Nanobody variants against an Actinomycetes core-binding domain

The target is a core-binding (CB) domain-containing protein from Actinomycetes, possibly just one domain of it.

Target sequence: MQLLNLDKITLGMPGAWAGFLRDWDRTLRAGNYPETTRYNYLLAVAQLARYLGDRGPGGEEGTQDPVNVTKPQIEAFQAWMISSRSASTAVNKHKAMQQFFKWLAVDEGEIDRSPMEHVKQPRTSQKL

Starting nanobody (VHH): EVQLVESGGGVVQPGRSLRLSCAASGFTFDKYNMHWVRQAPGKGLEWIGNIQVIDFAAYNPSLKSLVTISRDDSTNTLYLQMNSLRAEDTAIYYCARSKAFGGNRGNIGRLDSWGKGTLVTVSS

Predicted starting complex, target first:
Amino acid sequence: MQLLNLDKITLGMPGAWAGFLRDWDRTLRAGNYPETTRYNYLLAVAQLARYLGDRGPGGEEGTQDPVNVTKPQIEAFQAWMISSRSASTAVNKHKAMQQFFKWLAVDEGEIDRSPMEHVKQPRTSQKL
Amino acid sequence: EVQLVESGGGVVQPGRSLRLSCAASGFTFDKYNMHWVRQAPGKGLEWIGNIQVIDFAAYNPSLKSLVTISRDDSTNTLYLQMNSLRAEDTAIYYCARSKAFGGNRGNIGRLDSWGKGTLVTVSS
């Protein structure tokens, strides 16, 4: 059974988001990443895109293009994930976002710097 | 015609669990985000949570330890599991949908179709 359905992951997204996610999947396939890893990575970034696509209570416009994502927007998404799900869920999304924006900046050259550069991984309960 | 029909409501004792269902028809269910919303007597609408087209659920932080949302795309059915029910959980519970790229933060204004609701009464 195929886990990764890219059309479903990108359903309803602005063309820029969908296009970069498709290109990233191609890069991950070329790097021989397992389907489960590609699925989790693509899904996490898609969830960021969907989060940014909603307007907040003040009528904020969401980001239509990943090249415009900012550190505060990523931090807001991490806080939302923690509050609506868990810190461990947010950690998994953090890892995926870190890889995506590194790829977008370093490999694709679409942005000068990753907005993840100074975003800290969420704290979780750890052994003392 | 888009239809969302909630069921499973009724009177339950405090501390018990209840599972609500929402039967969907008239649209391609697996292309929409699905939501639960409730309205307690004399109160405004309260978003409970959603489940995205790719089985990822997110919850109102005040309720996340008490509820679980799931969907079955093969039967076009949305579910709400509620545990440890309290008197303040007495409300009309609504099923609603949003487009796949909307309503992901629980913005009720993004919900474009609603059921008529099912009443849950938690009697003490």

The site is mostly helical, spanning target Lys8 to Pro14, the helix carrying Gln47 and Asp54, and the stretch from Trp80 to Lys93. The binder engages it mainly through CDR2, CDR3 and nearby framework residues. Numbering is sequential along each chain and follows no antibody scheme. All structures and binding outcomes here are computed, not measured.

Variant 1. A58F and R110K change binder Ala58, which grazes target Trp80, Ser84 and Arg85, and binder Arg110, close to the like-charged target Arg55. Should the binder carry both, its predicted affinity rises, and this becomes the running best. Phe58 in CDR2 rests against target Trp80, Met81 and Ser84, while Lys110 in CDR3 brushes target Asp54. Fuller packing, reduced repulsion or both may be responsible.

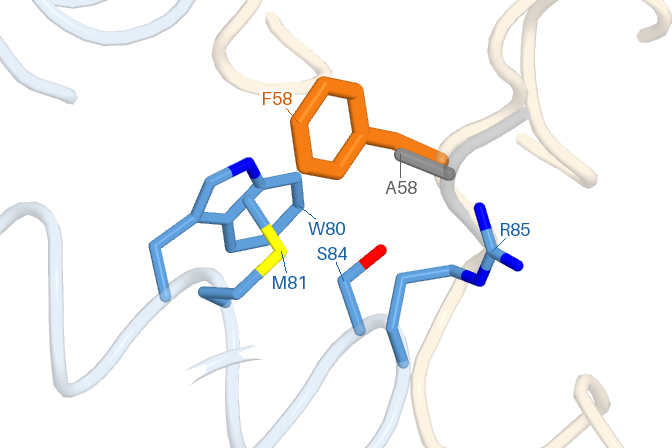
A58F beside target Trp80, Met81 and Ser84, with the old side chain gray, the new one orange and target residues blue. These views use one predicted model apiece and draw its polar contacts as dashes; a bond that most other predictions lack is treated as absent in the text.

Variant 2. G102Y and K110Y replace CDR3 residues that only skim target Asp54. If they go ahead, the running best is expected to remain the better binder. Tyr102 gains nothing, Tyr110 meets target Gly56 and Pro57, and the pose shifts, pulling binder Trp47 off target Trp80 and weakening CDR2 packing. That displacement probably outweighs the new contacts.

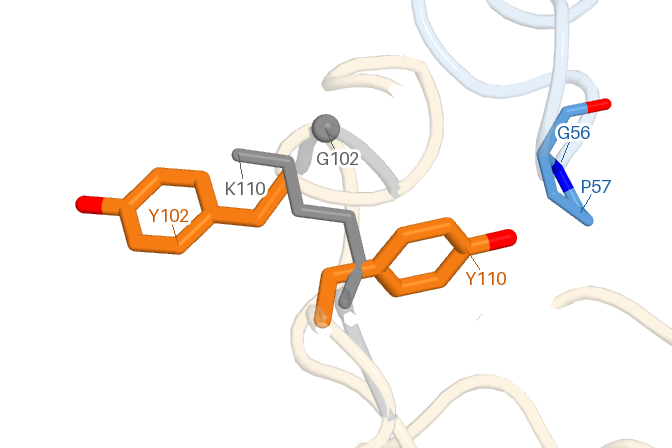
K110Y and G102Y with target Gly56 and Pro57, the old binder laid onto the new pose.

Variant 3. R105F removes a CDR3 arginine that hydrogen-bonds to the backbone of target Tyr51 and Asp54 and forms a salt bridge with Glu60. The binder with R105F is predicted to outbind the running best, and replaces it. Phe105 lies against target Tyr51, Asp54, Arg55 and Trp80. This partly aromatic patch may suit an uncharged side chain better than arginine.

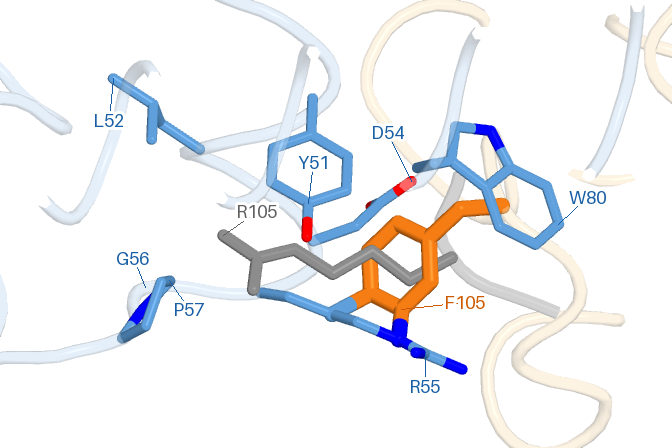
R105F among target Tyr51, Asp54, Arg55 and Trp80.

Variant 4. V53R and F56E alter CDR2, where Val53 grazes target Lys8 and Phe56 contacts target Gln47, Met81, Arg85 and Lys93. Provided both are present, the modelled hold on the target loosens greatly. Arg53 bonds to the backbone of target Lys8, and Glu56 forms salt bridges with target Arg85 and Lys93 but leaves Met81. Charge pairs may be a poor substitute for ring packing, though either edit could be at fault.

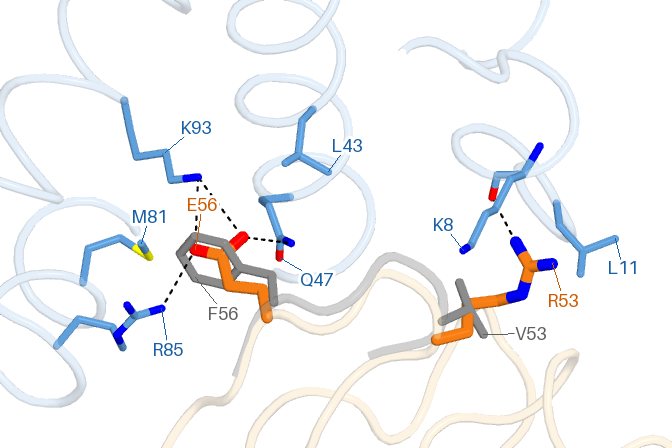
F56E and V53R with target Lys8, Gln47, Met81, Arg85 and Lys93.

Variant 5. I54T changes a CDR2 residue lying against target Lys8, Ile9 and Leu43, and I108P changes a CDR3 residue with no lasting target contact. Under these edits, predicted binding is better, and both are carried forward. Thr54 keeps the same partners, Pro108 stays off the target, and binder Asp30 gains a salt bridge and a backbone hydrogen bond with target Lys8. A smaller residue 54 may let its neighbours settle, while proline may stiffen CDR3.

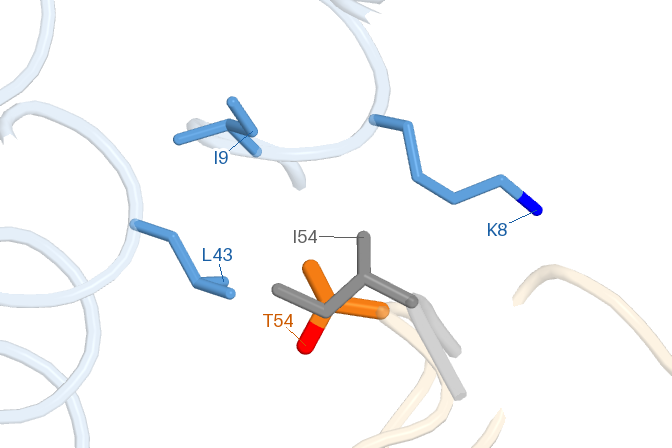
I54T next to target Lys8, Ile9 and Leu43.

Variant 6. G103R replaces a CDR3 glycine whose backbone hydrogen-bonds to target Asp54. Should the binder carry it, computed affinity falls. Arg103 forms a salt bridge with that aspartate, but the backbone bonds from binder positions 102 and 103 disappear. Glycine probably permits the loop shape those bonds need.

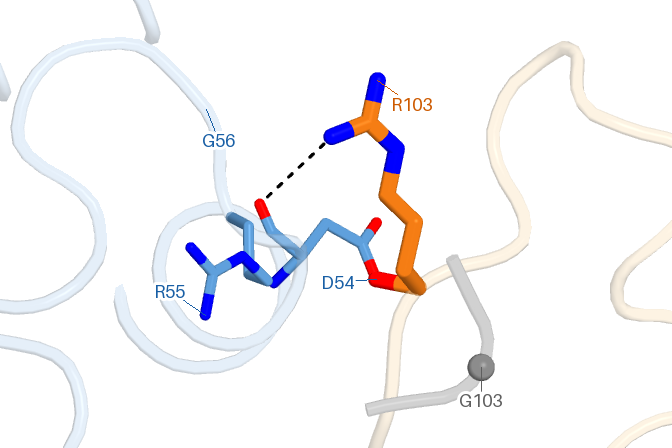
G103R near target Asp54, Arg55 and Gly56.

Variant 7. G102H changes the adjacent glycine, whose backbone also bonds to target Asp54 in the running best. If it goes ahead, the running best stays the stronger predicted binder. His102 only brushes target Gly53 and Asp54, and the bond is gone. A bulky side chain seems to disturb the loop's close approach.

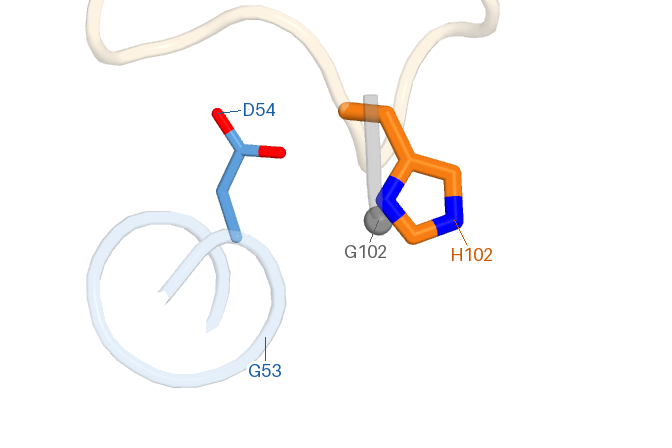
G102H beside target Gly53 and Asp54.

Variant 8. F101W and F105T alter CDR3, where Phe101 nestles among target Gly12, Met13, Pro14, Ala49, Arg50, Gly53 and Thr63, and Phe105 now touches target Asp54 and Trp80. The binder with both roughly matches the running best in predicted binding, and neither is kept. Trp101 retains the old partners except target Thr63, while Thr105 still reaches target Trp80 and hydrogen-bonds to Asp54. Both edits may be tolerated, or their effects may cancel.

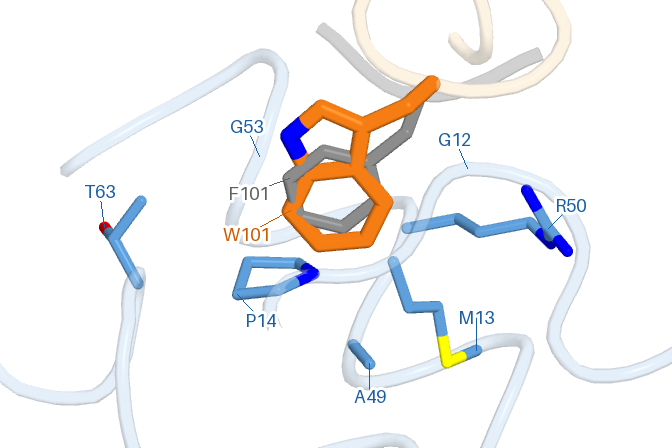
F101W among target Gly12, Met13, Pro14, Arg50 and Thr63.

Variant 9. F58I removes the binder ring that covers target Trp80, Met81 and Ser84. Provided it is present, the binder's hold is predicted to loosen. Ile58 keeps target Trp80 and Met81 but misses Ser84, which also loses its hydrogen bond with the backbone of binder Tyr59. Hydrophobicity alone appears insufficient here.

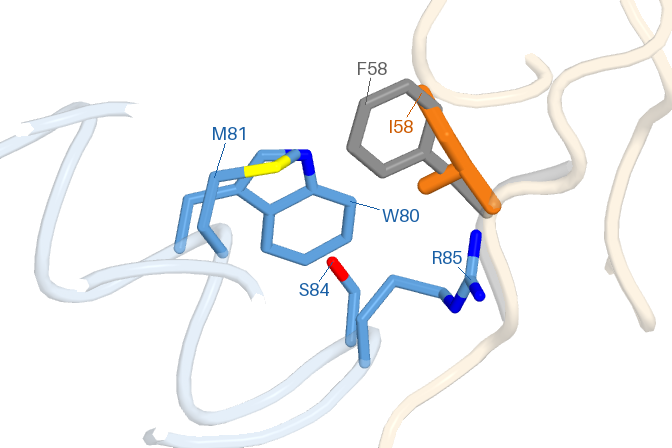
F58I with target Trp80, Met81, Ser84 and Arg85.

Variant 10. F56D and F58R replace both CDR2 phenylalanines, which share target Met81 and between them reach Gln47, Trp80 and Arg85. Under this pair, modelled binding is far worse. Asp56 bonds to target Gln47 and pairs with Arg85 but leaves Met81, and binder Arg58 loses target Trp80. Burying charges where rings used to sit is the likely cost, with each edit's share unknown.

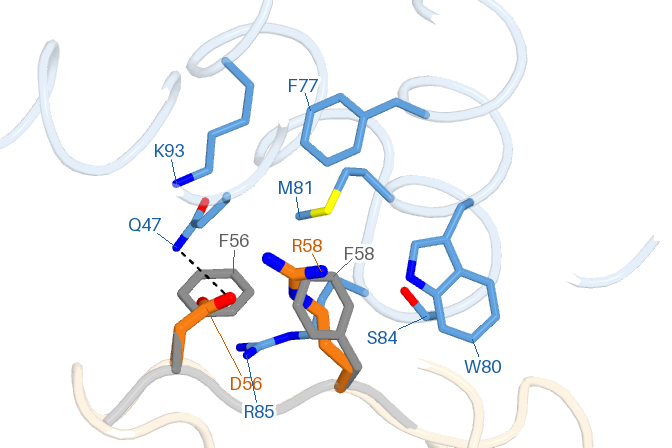
F58R and F56D with target Gln47, Trp80, Met81 and Arg85.

Variant 11. T54I restores the binder's original isoleucine where threonine touches target Lys8, Ile9 and Leu43. Should the binder carry this reversal, its expected affinity falls. With binder Pro108 unchanged, this isolates a benefit of Thr54. Ile54 has the same partners, so its own contacts do not explain the difference, though binder Val53 slips off target Lys8.

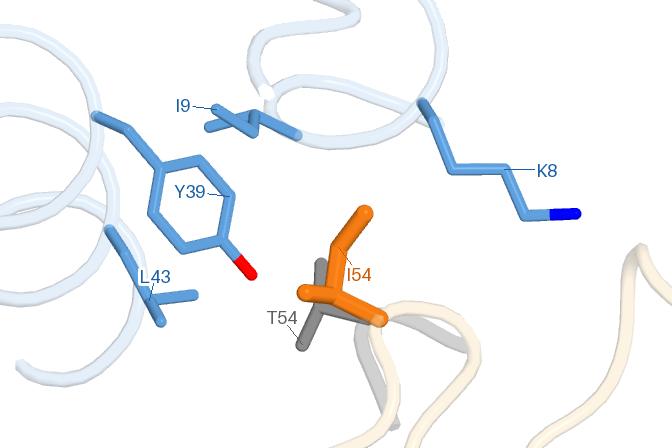
T54I beside target Lys8, Ile9, Tyr39 and Leu43.

Variant 12. F105M exchanges the CDR3 ring resting on target Asp54 and Trp80 for a flexible chain. If it goes ahead, the running best is about matched in predicted binding, so Phe105 stays. Met105 touches the same residues, suggesting that this position does not require an aromatic ring.

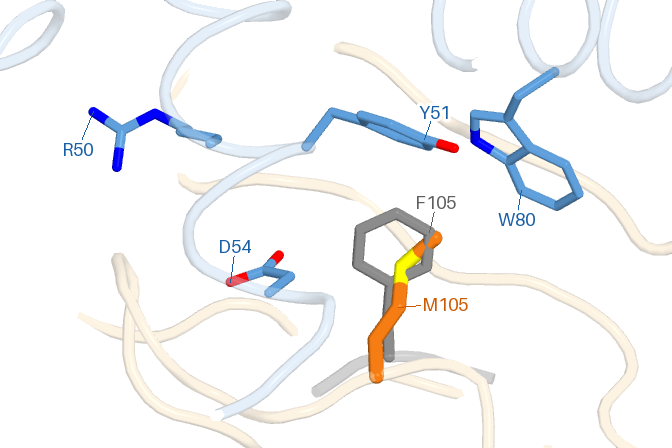
F105M with target Arg50, Tyr51, Asp54 and Trp80.

Variant 13. N104L replaces a CDR3 asparagine in only glancing contact with target Asp54 and Arg55. The binder with N104L is predicted to underperform the running best. Leu104 gains contact with target Tyr51, Asp54 and Trp80, but binder Pro61 parts from target Trp80, and binder Lys64 from target Ser84. The local gain may come at the expense of framework packing.

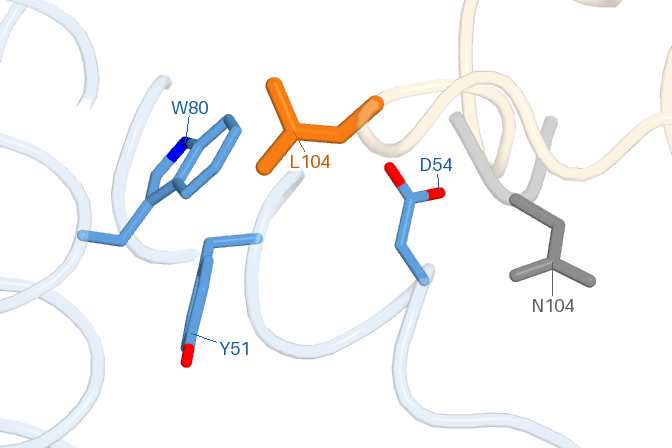
N104L with target Tyr51, Asp54 and Trp80, the old binder superposed on the new pose.

Variant 14. N104R and F105M change that lightly engaged asparagine and the neighbouring ring on target Asp54 and Trp80. Provided both are present, the computed hold loosens sharply. Arg104 meets target Tyr51 and Asp54, while Met105 keeps only target Trp80. Since F105M alone is about neutral, the arginine or the combination is the likely cause.

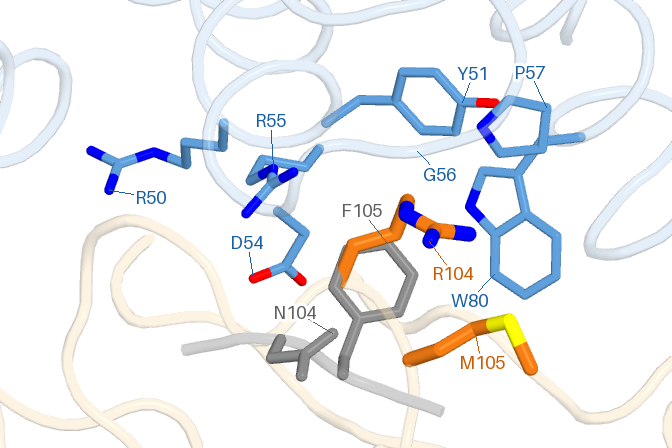
F105M and N104R among target Tyr51, Asp54, Arg55 and Trp80.

Variant 15. F58L puts leucine where the binder's phenylalanine spans target Trp80, Met81 and Ser84. Under F58L, predicted binding is worse. Leu58 retains only target Met81. Like isoleucine, it apparently cannot cover the surface that a flat ring does.

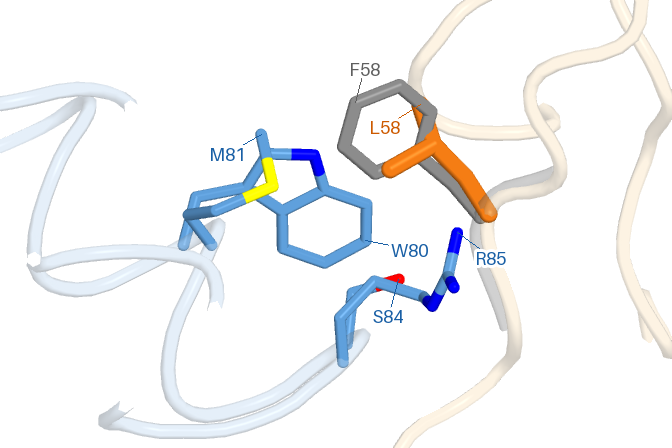
F58L near target Trp80, Met81, Ser84 and Arg85.

Variant 16. F58R, now alone, replaces the same ring on target Trp80, Met81 and Ser84. Should the binder carry it, predicted affinity falls steeply. Arg58 merely grazes target Trp80, Ser84 and Arg85, and binder Asp30 and Tyr59 lose their polar bonds to the target. Lost packing, together with a positive charge near target Arg85, plausibly explains the size of the drop.

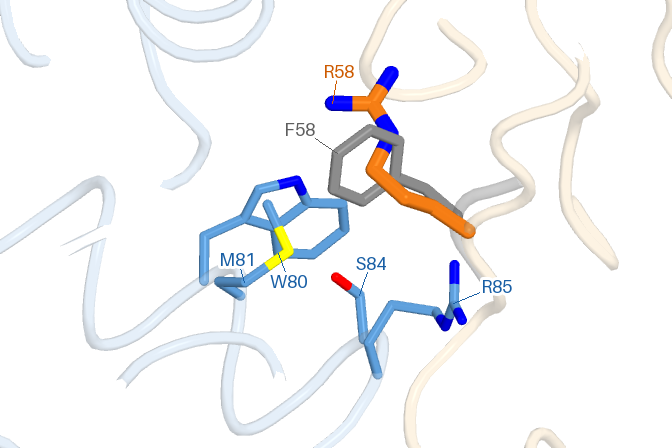
F58R beside target Trp80, Met81, Ser84 and Arg85.

Variant 17. N104S shortens the binder asparagine that skims target Asp54 and Arg55. If it goes ahead, the running best is expected to bind about equally well, and it is retained. Ser104 just brushes target Asp54, so a small polar residue appears sufficient.

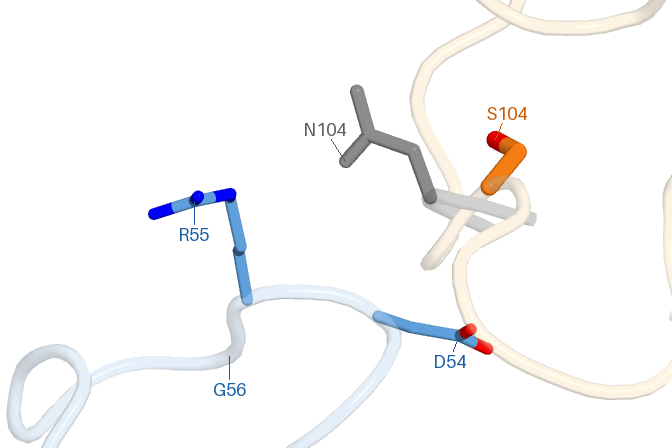
N104S near target Asp54, Arg55 and Gly56.

The overall best is variant 5, carrying I54T, A58F, R105F, I108P and R110K. It is predicted to bind far better than the start, with a confidently modelled interface.

Final sequence: EVQLVESGGGVVQPGRSLRLSCAASGFTFDKYNMHWVRQAPGKGLEWIGNIQVTDFAFYNPSLKSLVTISRDDSTNTLYLQMNSLRAEDTAIYYCARSKAFGGNFGNPGKLDSWGKGTLVTVSS

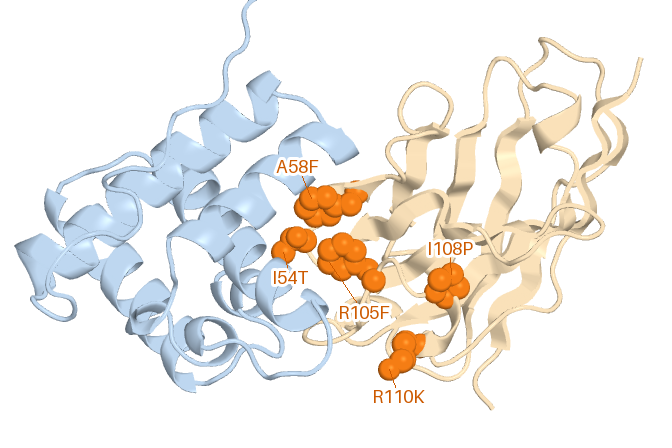
The final complex, with the target pale blue, the binder pale orange and side chains that differ from the start as orange spheres.

The predictions favor aromatic packing from CDR2 onto target Trp80, Met81 and Arg85. The evidence is clearest for binder Phe58, since Phe56 is only changed alongside other edits. Threonine is preferred to isoleucine at binder position 54, close to where binder Asp30 pairs with target Lys8. In CDR3, they favor keeping a large ring at 101, glycines at 102 and 103 for backbone bonds to target Asp54, a small polar residue at 104 and an uncharged one at 105 that reaches target Trp80. They argue against adding bulk at binder positions 102 to 104, and against trading the CDR2 rings for charges, even where new salt bridges form.